Minibinder design against a DUF4157 domain-containing protein

The target was a DUF4157 domain-containing protein from Actinomycetota, possibly one domain of a longer chain.

Target sequence: MHLWQLRELGNRLNGSTLLGLAIARLGGANMKRGPRGMFVAEGYRLPFPLAGAFTVGDVVITPTDAPTLTGRHREMLAHEEAHAWQWFALLGLPFLPAYLLAMGWSMLRTGDRASANLFETLAGLERGGYRTRD

Starting binder: DQIKLFIKVLQIQQKLAQSLKKGKFDPPEMAKKIKKALKKKAKKTKNPKKQKKYKKLLKAVTIFAKSFERLTEFAMKQTKDLLKQLEKILQ

Folding the sequences together gives this model.
Amino acid sequence: MHLWQLRELGNRLNGSTLLGLAIARLGGANMKRGPRGMFVAEGYRLPFPLAGAFTVGDVVITPTDAPTLTGRHREMLAHEEAHAWQWFALLGLPFLPAYLLAMGWSMLRTGDRASANLFETLAGLERGGYRTRD
Amino acid sequence: DQIKLFIKVLQIQQKLAQSLKKGKFDPPEMAKKIKKALKKKAKKTKNPKKQKKYKKLLKAVTIFAKSFERLTEFAMKQTKDLLKQLEKILQ
């Protein structure tokens, strides 16, 4: 039994994957299965959040598609998958305010939302192209 | 046996959340540090626009810290109650 199977079940039980599927549907995205129990929702059309990709539970949501994400950065899906583990570790919804605090700390220290953000550093920000934001 | 699997997953989630807390990830403590730094910046600046911005950020950090605590308390309680119910079914 692989550890990601426990994450998959846990994020369904804590509601974060259901939230991610709901957000993807509201954004008009096409749902596809990704590796290791992930969903990839492609073609997301809502203006918030402004990002190339974001993760809610086991759902990676992008305005583009998986080949475009991995074409720019080979490890981008793995980076977003690390966020799925963070949703799991923090029991779902508590992750949201925790992330906002970490983002605020990074902005305070560095002027950048990601450079000193623990959640982004653990997801491999240095390897995943922390410079893709302007 | 799905009930045993559910119990295992919920137990792992609880252990991992507690380990992150022990492993120096403490959002309430992080919020304290952010507030201290923002108060320091607010005292040093004489620009009224920056003073208003820092007060706004202090309020936001307070809200995020309270939201984290309330959501975590709720999630931990729901996890604990579900574990208790599932273990009772196995008896």
């Amino acid at each position: 039994m692989h550890l990601w199977q426990l994450r998959e079940l846990g994020n369904r039980l804590n509601g974060s994957t259901l939230l991610g599927l709901a957000i993807a549907r509201l954004g008009g995205a096409n749902m596809k299965r990704g590796p290791r129990g992930m969903f990839v929702a492609e073609g997301y059309r809502l203006p918030f959040p402004l990002a190339g990709a974001f993760t809610v539970g086991d759902v990676v949501i992008t305005p583009t598609d998986a080949p475009t994400l991995t074409g720019r950065h080979r490890e981008m899906l793995a980076h977003e998958e690390a966020h799925a583990w963070q949703w799991f570790a923090l029991l779902g919804l508590p992750f949201l305010p925790a992330y906002l605090l970490a983002m605020g700390w990074s902005m305070l220290r560095t002027g950048d939302r990601a450079s000193a953000n623990l959640f982004e550093t653990l997801a491999g920000l240095e390897r995943g192209g922390y410079r893709t934001r302007d | 046996d799905q009930i045993k699997l559910f119990i295992k997953v919920l137990q792992i989630q609880q252990k991992l959340a507690q380990s992150l807390k022990k492993g120096k990830f403490d959002p309430p403590e992080m919020a304290k540090k952010i507030k201290k730094a923002l108060k320091k910046k607010a005292k040093k600046t004489k620009n009224p626009k920056k003073q208003k911005k820092y007060k706004k950020l202090l309020k936001a950090v307070t809200i995020f810290a309270k939201s984290f605590e309330r959501l975590t308390e709720f999630a931990m309680k729901q996890t604990k109650d579900l574990l208790k119910q599932l273990e009772k079914i196995l008896q």

The site was largely hydrophobic, spanning target residues M1 to N14, F88 to L108, and L118 and F119. The 91-residue binder met it with three helices and a loop. All structures and binding outcomes were computed, not measured. Changed positions always belong to the binder.

Round 1. Changing L to Y at position 16, F to Y at 64 and T to L at 72 was predicted to diminish binding sharply. L16 had touched target F88 and A89, and F64 target L100 and L101. Hydroxyls may have suited these oily patches poorly, but no reliable complex emerged to check.

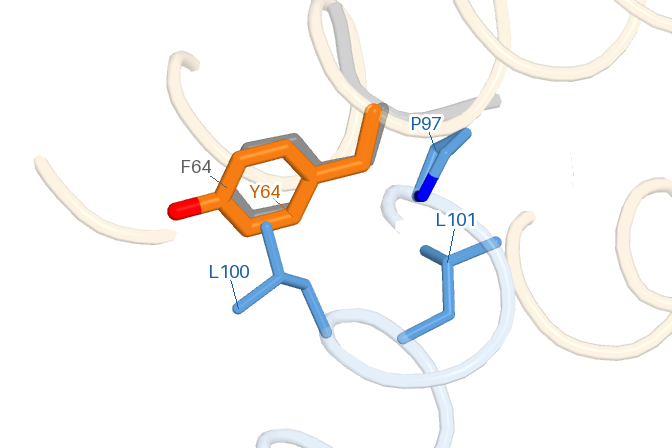
F to Y at 64 beside target P97, L100 and L101, with the old side chain gray, the new orange and the target blue. Each close-up shows one of several predicted models, with close polar atoms joined by dashes; a bond that most other predictions lack is treated as absent in the text.

Round 2. With L to S at position 5, K to R at 33 and A to I at 65, modelled binding was much weaker. L5 had covered target M1 and L9, K33 had met W105, and A65 had grazed L101. The variant's placement was too uncertain to reveal a cause.

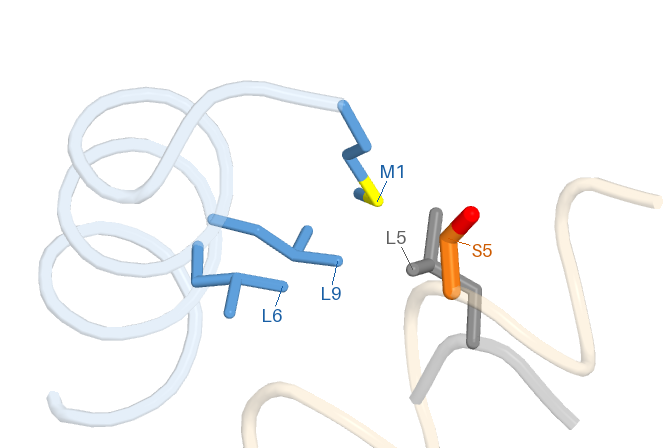
L to S at 5, overlaid on the earlier pose, near target M1, L6 and L9.

Round 3. L to Y at position 5, F to L at 6 and F to A at 25 gave a far weaker predicted binder. Alanine could hardly span target L90, A98, L118 and F119 as loop residue F25 had, but without a dependable pose no single change could be blamed.

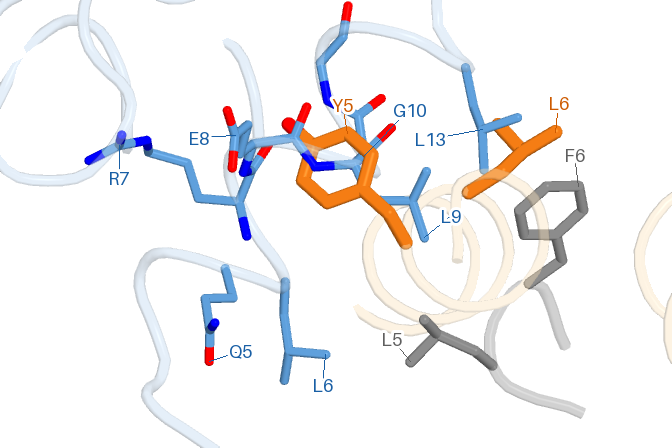
L to Y at 5 and F to L at 6, overlaid on the earlier pose, near target L6, L9 and L13.

Round 4. I to Y at position 12, A to W at 31 and F to M at 64 were expected to weaken the complex greatly. I12 had lain against target F88 and A31 against L101. Larger rings may have crowded them, though the model settled on no trustworthy arrangement.

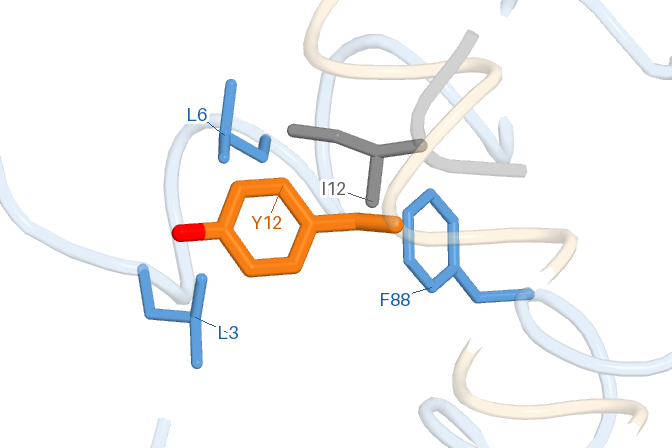
I to Y at 12 near target L3, L6 and F88.

Round 5. K to A at position 33 with T to V at 72 was detrimental to predicted binding. A33 still touched target W105, and V72 sat more firmly on P94, so the contacts did not explain the loss.

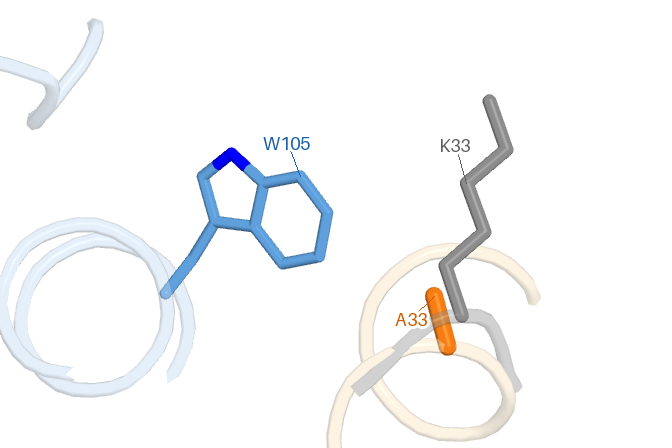
K to A at 33 beside target W105.

Round 6. F to L at position 64 with S to A at 67 was predicted to enhance affinity. L64 kept target L100 and L101 and added P97, which A67 also touched. A branched side chain and one fewer hydroxyl plausibly suited this nonpolar patch. This became the working design.

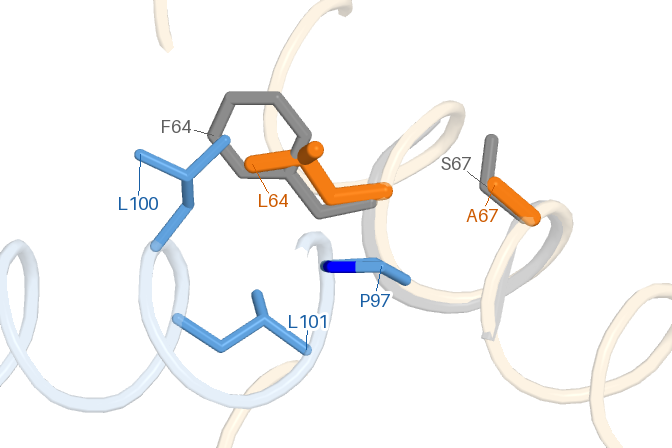
F to L at 64 and S to A at 67 against target P97, L100 and L101.

Round 7. According to the model, L to N at position 16, L to V at 20 and L to S at 71 likely diminished binding. The positions lost target F88, A89 and P97 respectively, although binder A75 gained P94. Thinning several hydrophobic contacts together probably cost too much.

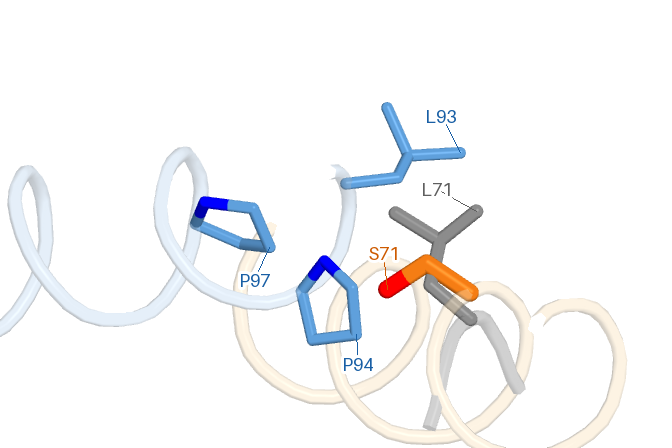
L to S at 71 beside target L93, P94 and P97.

Round 8. With K to R at position 41, K to E at 56 and F to W at 68, modelled binding was stronger. R41 stayed against target L108 and added a hydrogen bond to its backbone. W68 offered a broader ring to the same P94, P97 and A98, while position 56 stayed off the interface. The credit could not be divided, and all three were carried forward.

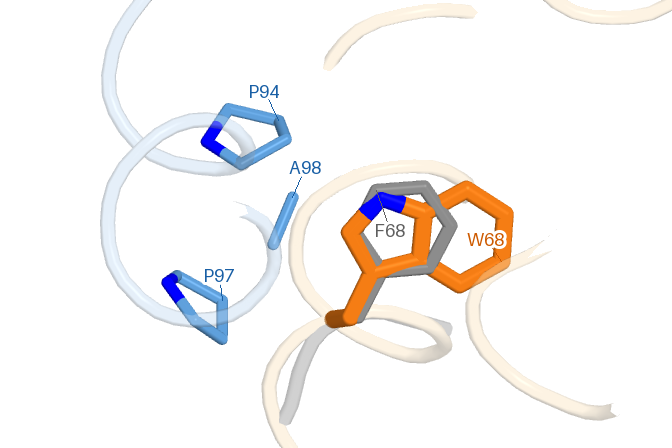
F to W at 68 against target P94, P97 and A98.

Round 9. Q to I at position 13 with F to W at 25 gave a much weaker predicted binder, with no credible pose. Isoleucine could not make Q13's hydrogen bond, then to the target G10 backbone, and tryptophan may have overfilled the space by L118 and F119.

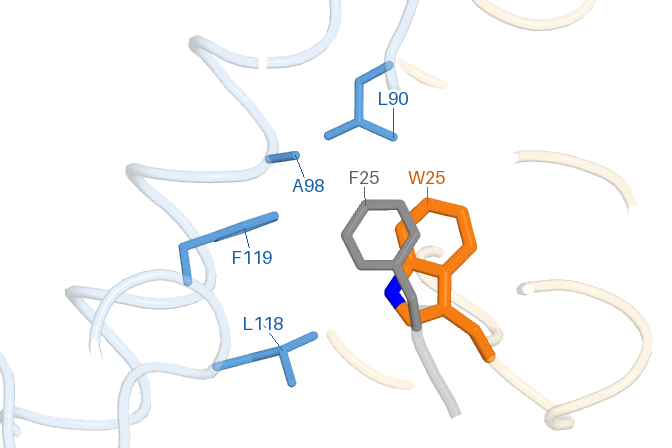
F to W at 25, overlaid on the earlier pose, near target L90, A98, L118 and F119.

Round 10. M to L at position 30, L to T at 71 and Q to R at 78 were expected to strengthen the complex. L30 reached target W105 as well as L101 and A102. R78 hydrogen-bonded to the target L13 backbone, where Q78 had made no lasting contact. T71 gave up P97, but binder A75 gained P94 and M76 gained L91. The additions apparently outweighed the loss, and this became the working design.

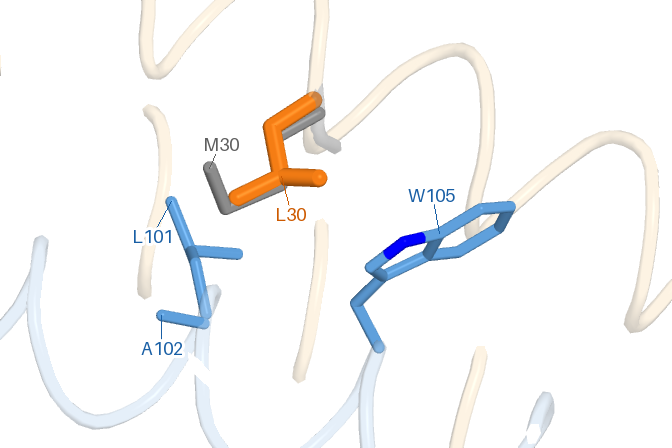
M to L at 30 against target L101, A102 and W105.

Round 11. K to A at position 33 with T to V at 72, retried on the new background, was about neutral for predicted binding. A33 kept target W105 and V72 settled against P94, while contacts with G10 and L91 elsewhere slipped. The pair's effect seemed to depend on context, and it was not kept.

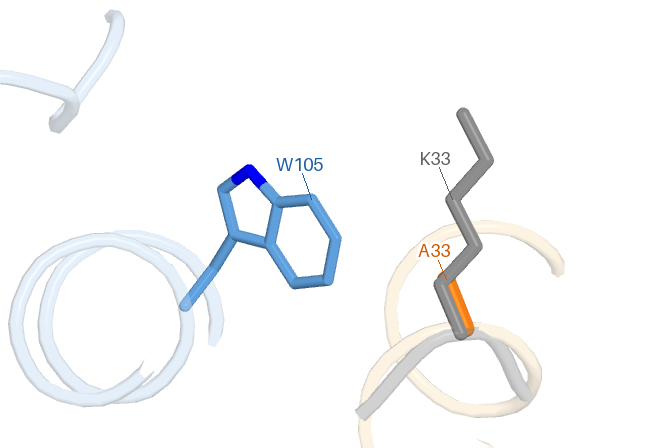
K to A at 33 next to target W105.

Round 12. Q to S at position 13, T to S at 71 and M to S at 76 lowered predicted affinity. S13 lost the hydrogen bond, now to the target F88 backbone, and only brushed that region. S71 kept L93 and P94, but S76 let go of L91. Serine was probably too short at 13 and 76.

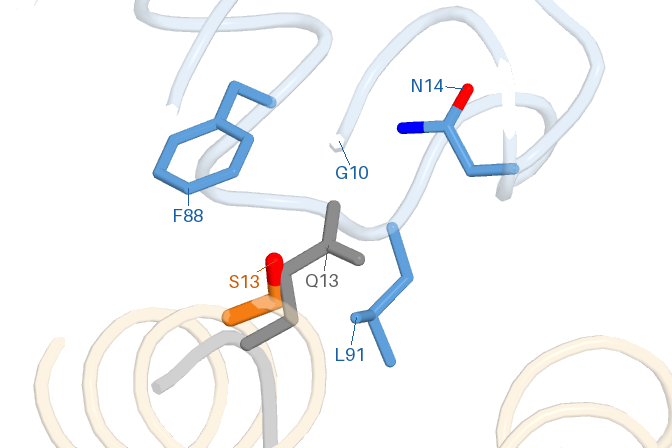
Q to S at 13 near target G10, N14, F88 and L91.

Round 13. In the model, F to Y at position 6 with F to N at 25 had little effect on binding. Y6 stayed on target L9. N25 lost all of the ring's contacts, while binder P27 picked up target A98, perhaps compensating. Neither change was adopted.

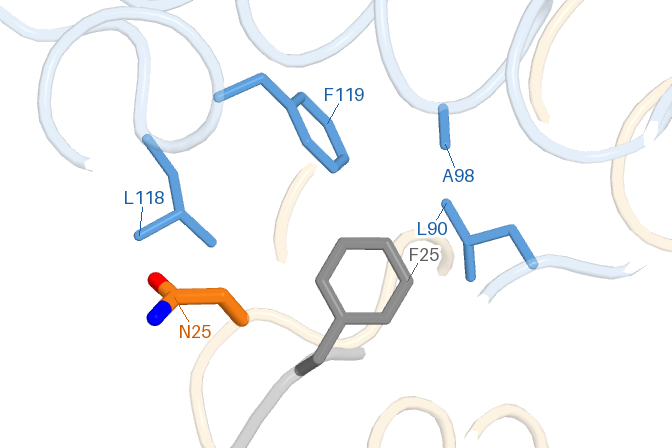
F to N at 25 near target L90, A98, L118 and F119.

Round 14. With L to F at position 5, Q to V at 13 and L to G at 20, computed binding was weaker. F5 traded target M1 and L9 for L6, V13 lacked the backbone hydrogen bond, and G20 lost A89 and L90. Binder V9, L10 and I12 also shed contacts while F6 gained some, suggesting that the first helix had shifted.

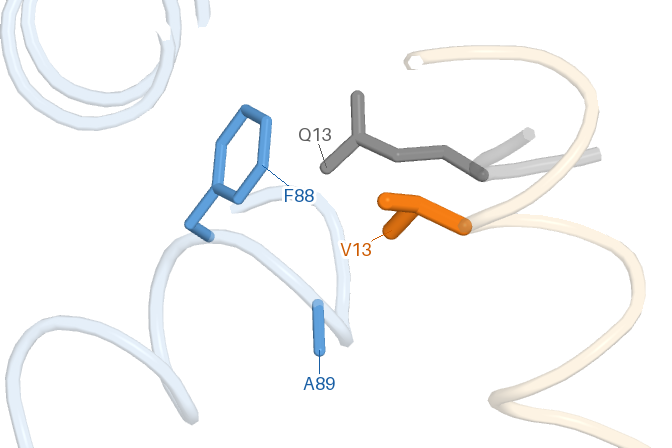
Q to V at 13, with the old binder overlaid on the new pose, near target F88 and A89.

Round 15. A to V at position 37, A to L at 75 and L to I at 82 gave a weaker predicted binder. V37 pressed on target L108, L75 kept L91 and P94, and I82 lost a faint touch on L13. Binder R41 no longer packed against L108, nor F25 against L90, so added bulk may have displaced existing contacts.

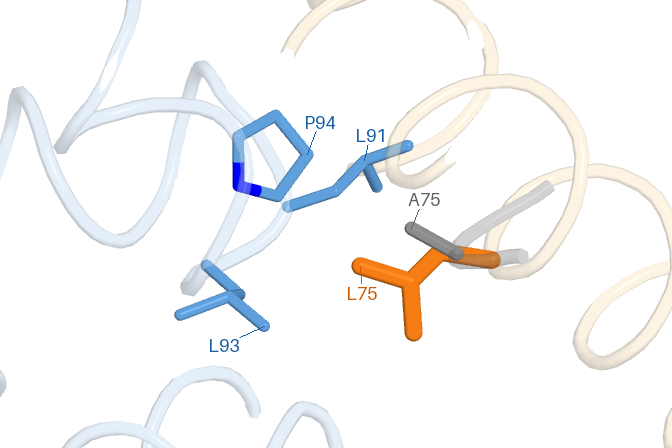
A to L at 75 beside target L91, L93 and P94.

Round 16. L to K at position 5, L to I at 38 and T to E at 72 were expected to leave the complex about as strong. K5 kept target M1 but lost L9, I38 kept L108, and E72 leaned on P94. The charges may have stayed exposed to water. None was retained.

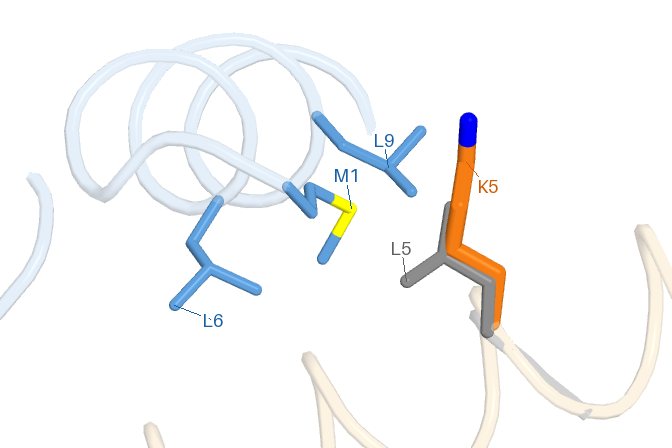
L to K at 5 near target M1, L6 and L9.

Round 17. L to R at position 5, A to S at 17 and L to V at 64 were roughly neutral for predicted binding. R5 merely skimmed target L9, but S17 held L91 and V64 held P97, L100 and L101, so the smaller branched residue seemed sufficient. The working design stood.

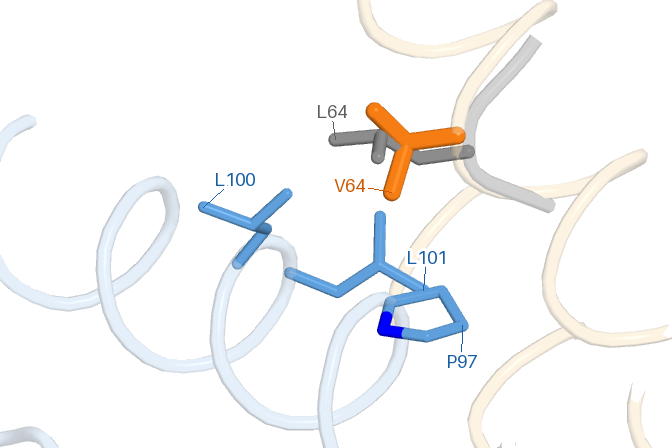
L to V at 64 against target P97, L100 and L101.

Round 18. F to L at position 6 with T to Y at 71 roughly preserved predicted affinity. Position 6 moved from target L9 to L13, and Y71 added P97 while binder F25 lost L90, apparently an even exchange. The pair was not kept.

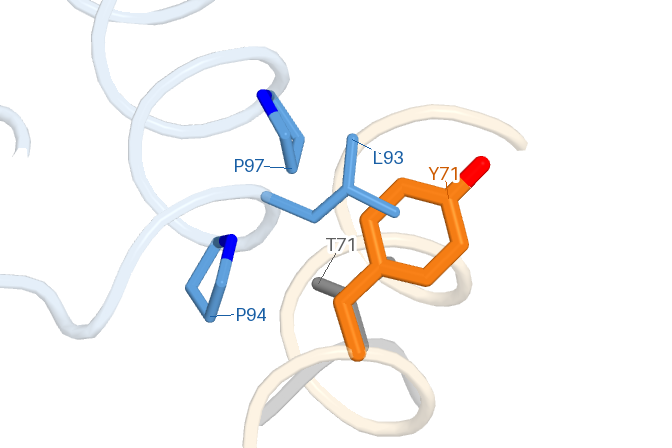
T to Y at 71 against target L93, P94 and P97.

The best design came from round 10 and carried L30, R41, E56, L64, A67, W68, T71 and R78. It was predicted to bind far better than the start, with a confidently modelled interface.

Final binder: DQIKLFIKVLQIQQKLAQSLKKGKFDPPELAKKIKKALKKRAKKTKNPKKQKKYKELLKAVTILAKAWERTTEFAMKRTKDLLKQLEKILQ

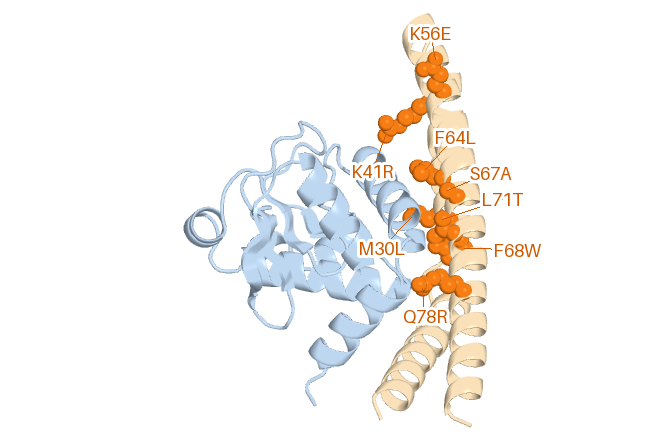
The final complex, with the target pale blue, the binder pale orange and side chains differing from the start as orange spheres.

Overall, the predictions favored a hydrophobic face with a few hydrogen bonds to the target backbone, though no change was tested alone. Binder L16 and L20 covered target F88 to L90, and L30 and I34 covered L101 to L108. Along target P94 to L101, the preferred set was a branched aliphatic residue at 64, alanine at 67 and tryptophan at 68. Long polar side chains supplied the hydrogen bonds: Q13 to target F88, R41 to L108 and R78 to L13.

Binder positions 5, 6, 25 and 71 accepted some quite different residues, depending on the accompanying changes. The predictions argued against combinations that replaced Q13, shortened 16, 20 or 76, or added bulk at small interface positions such as 31 and 75.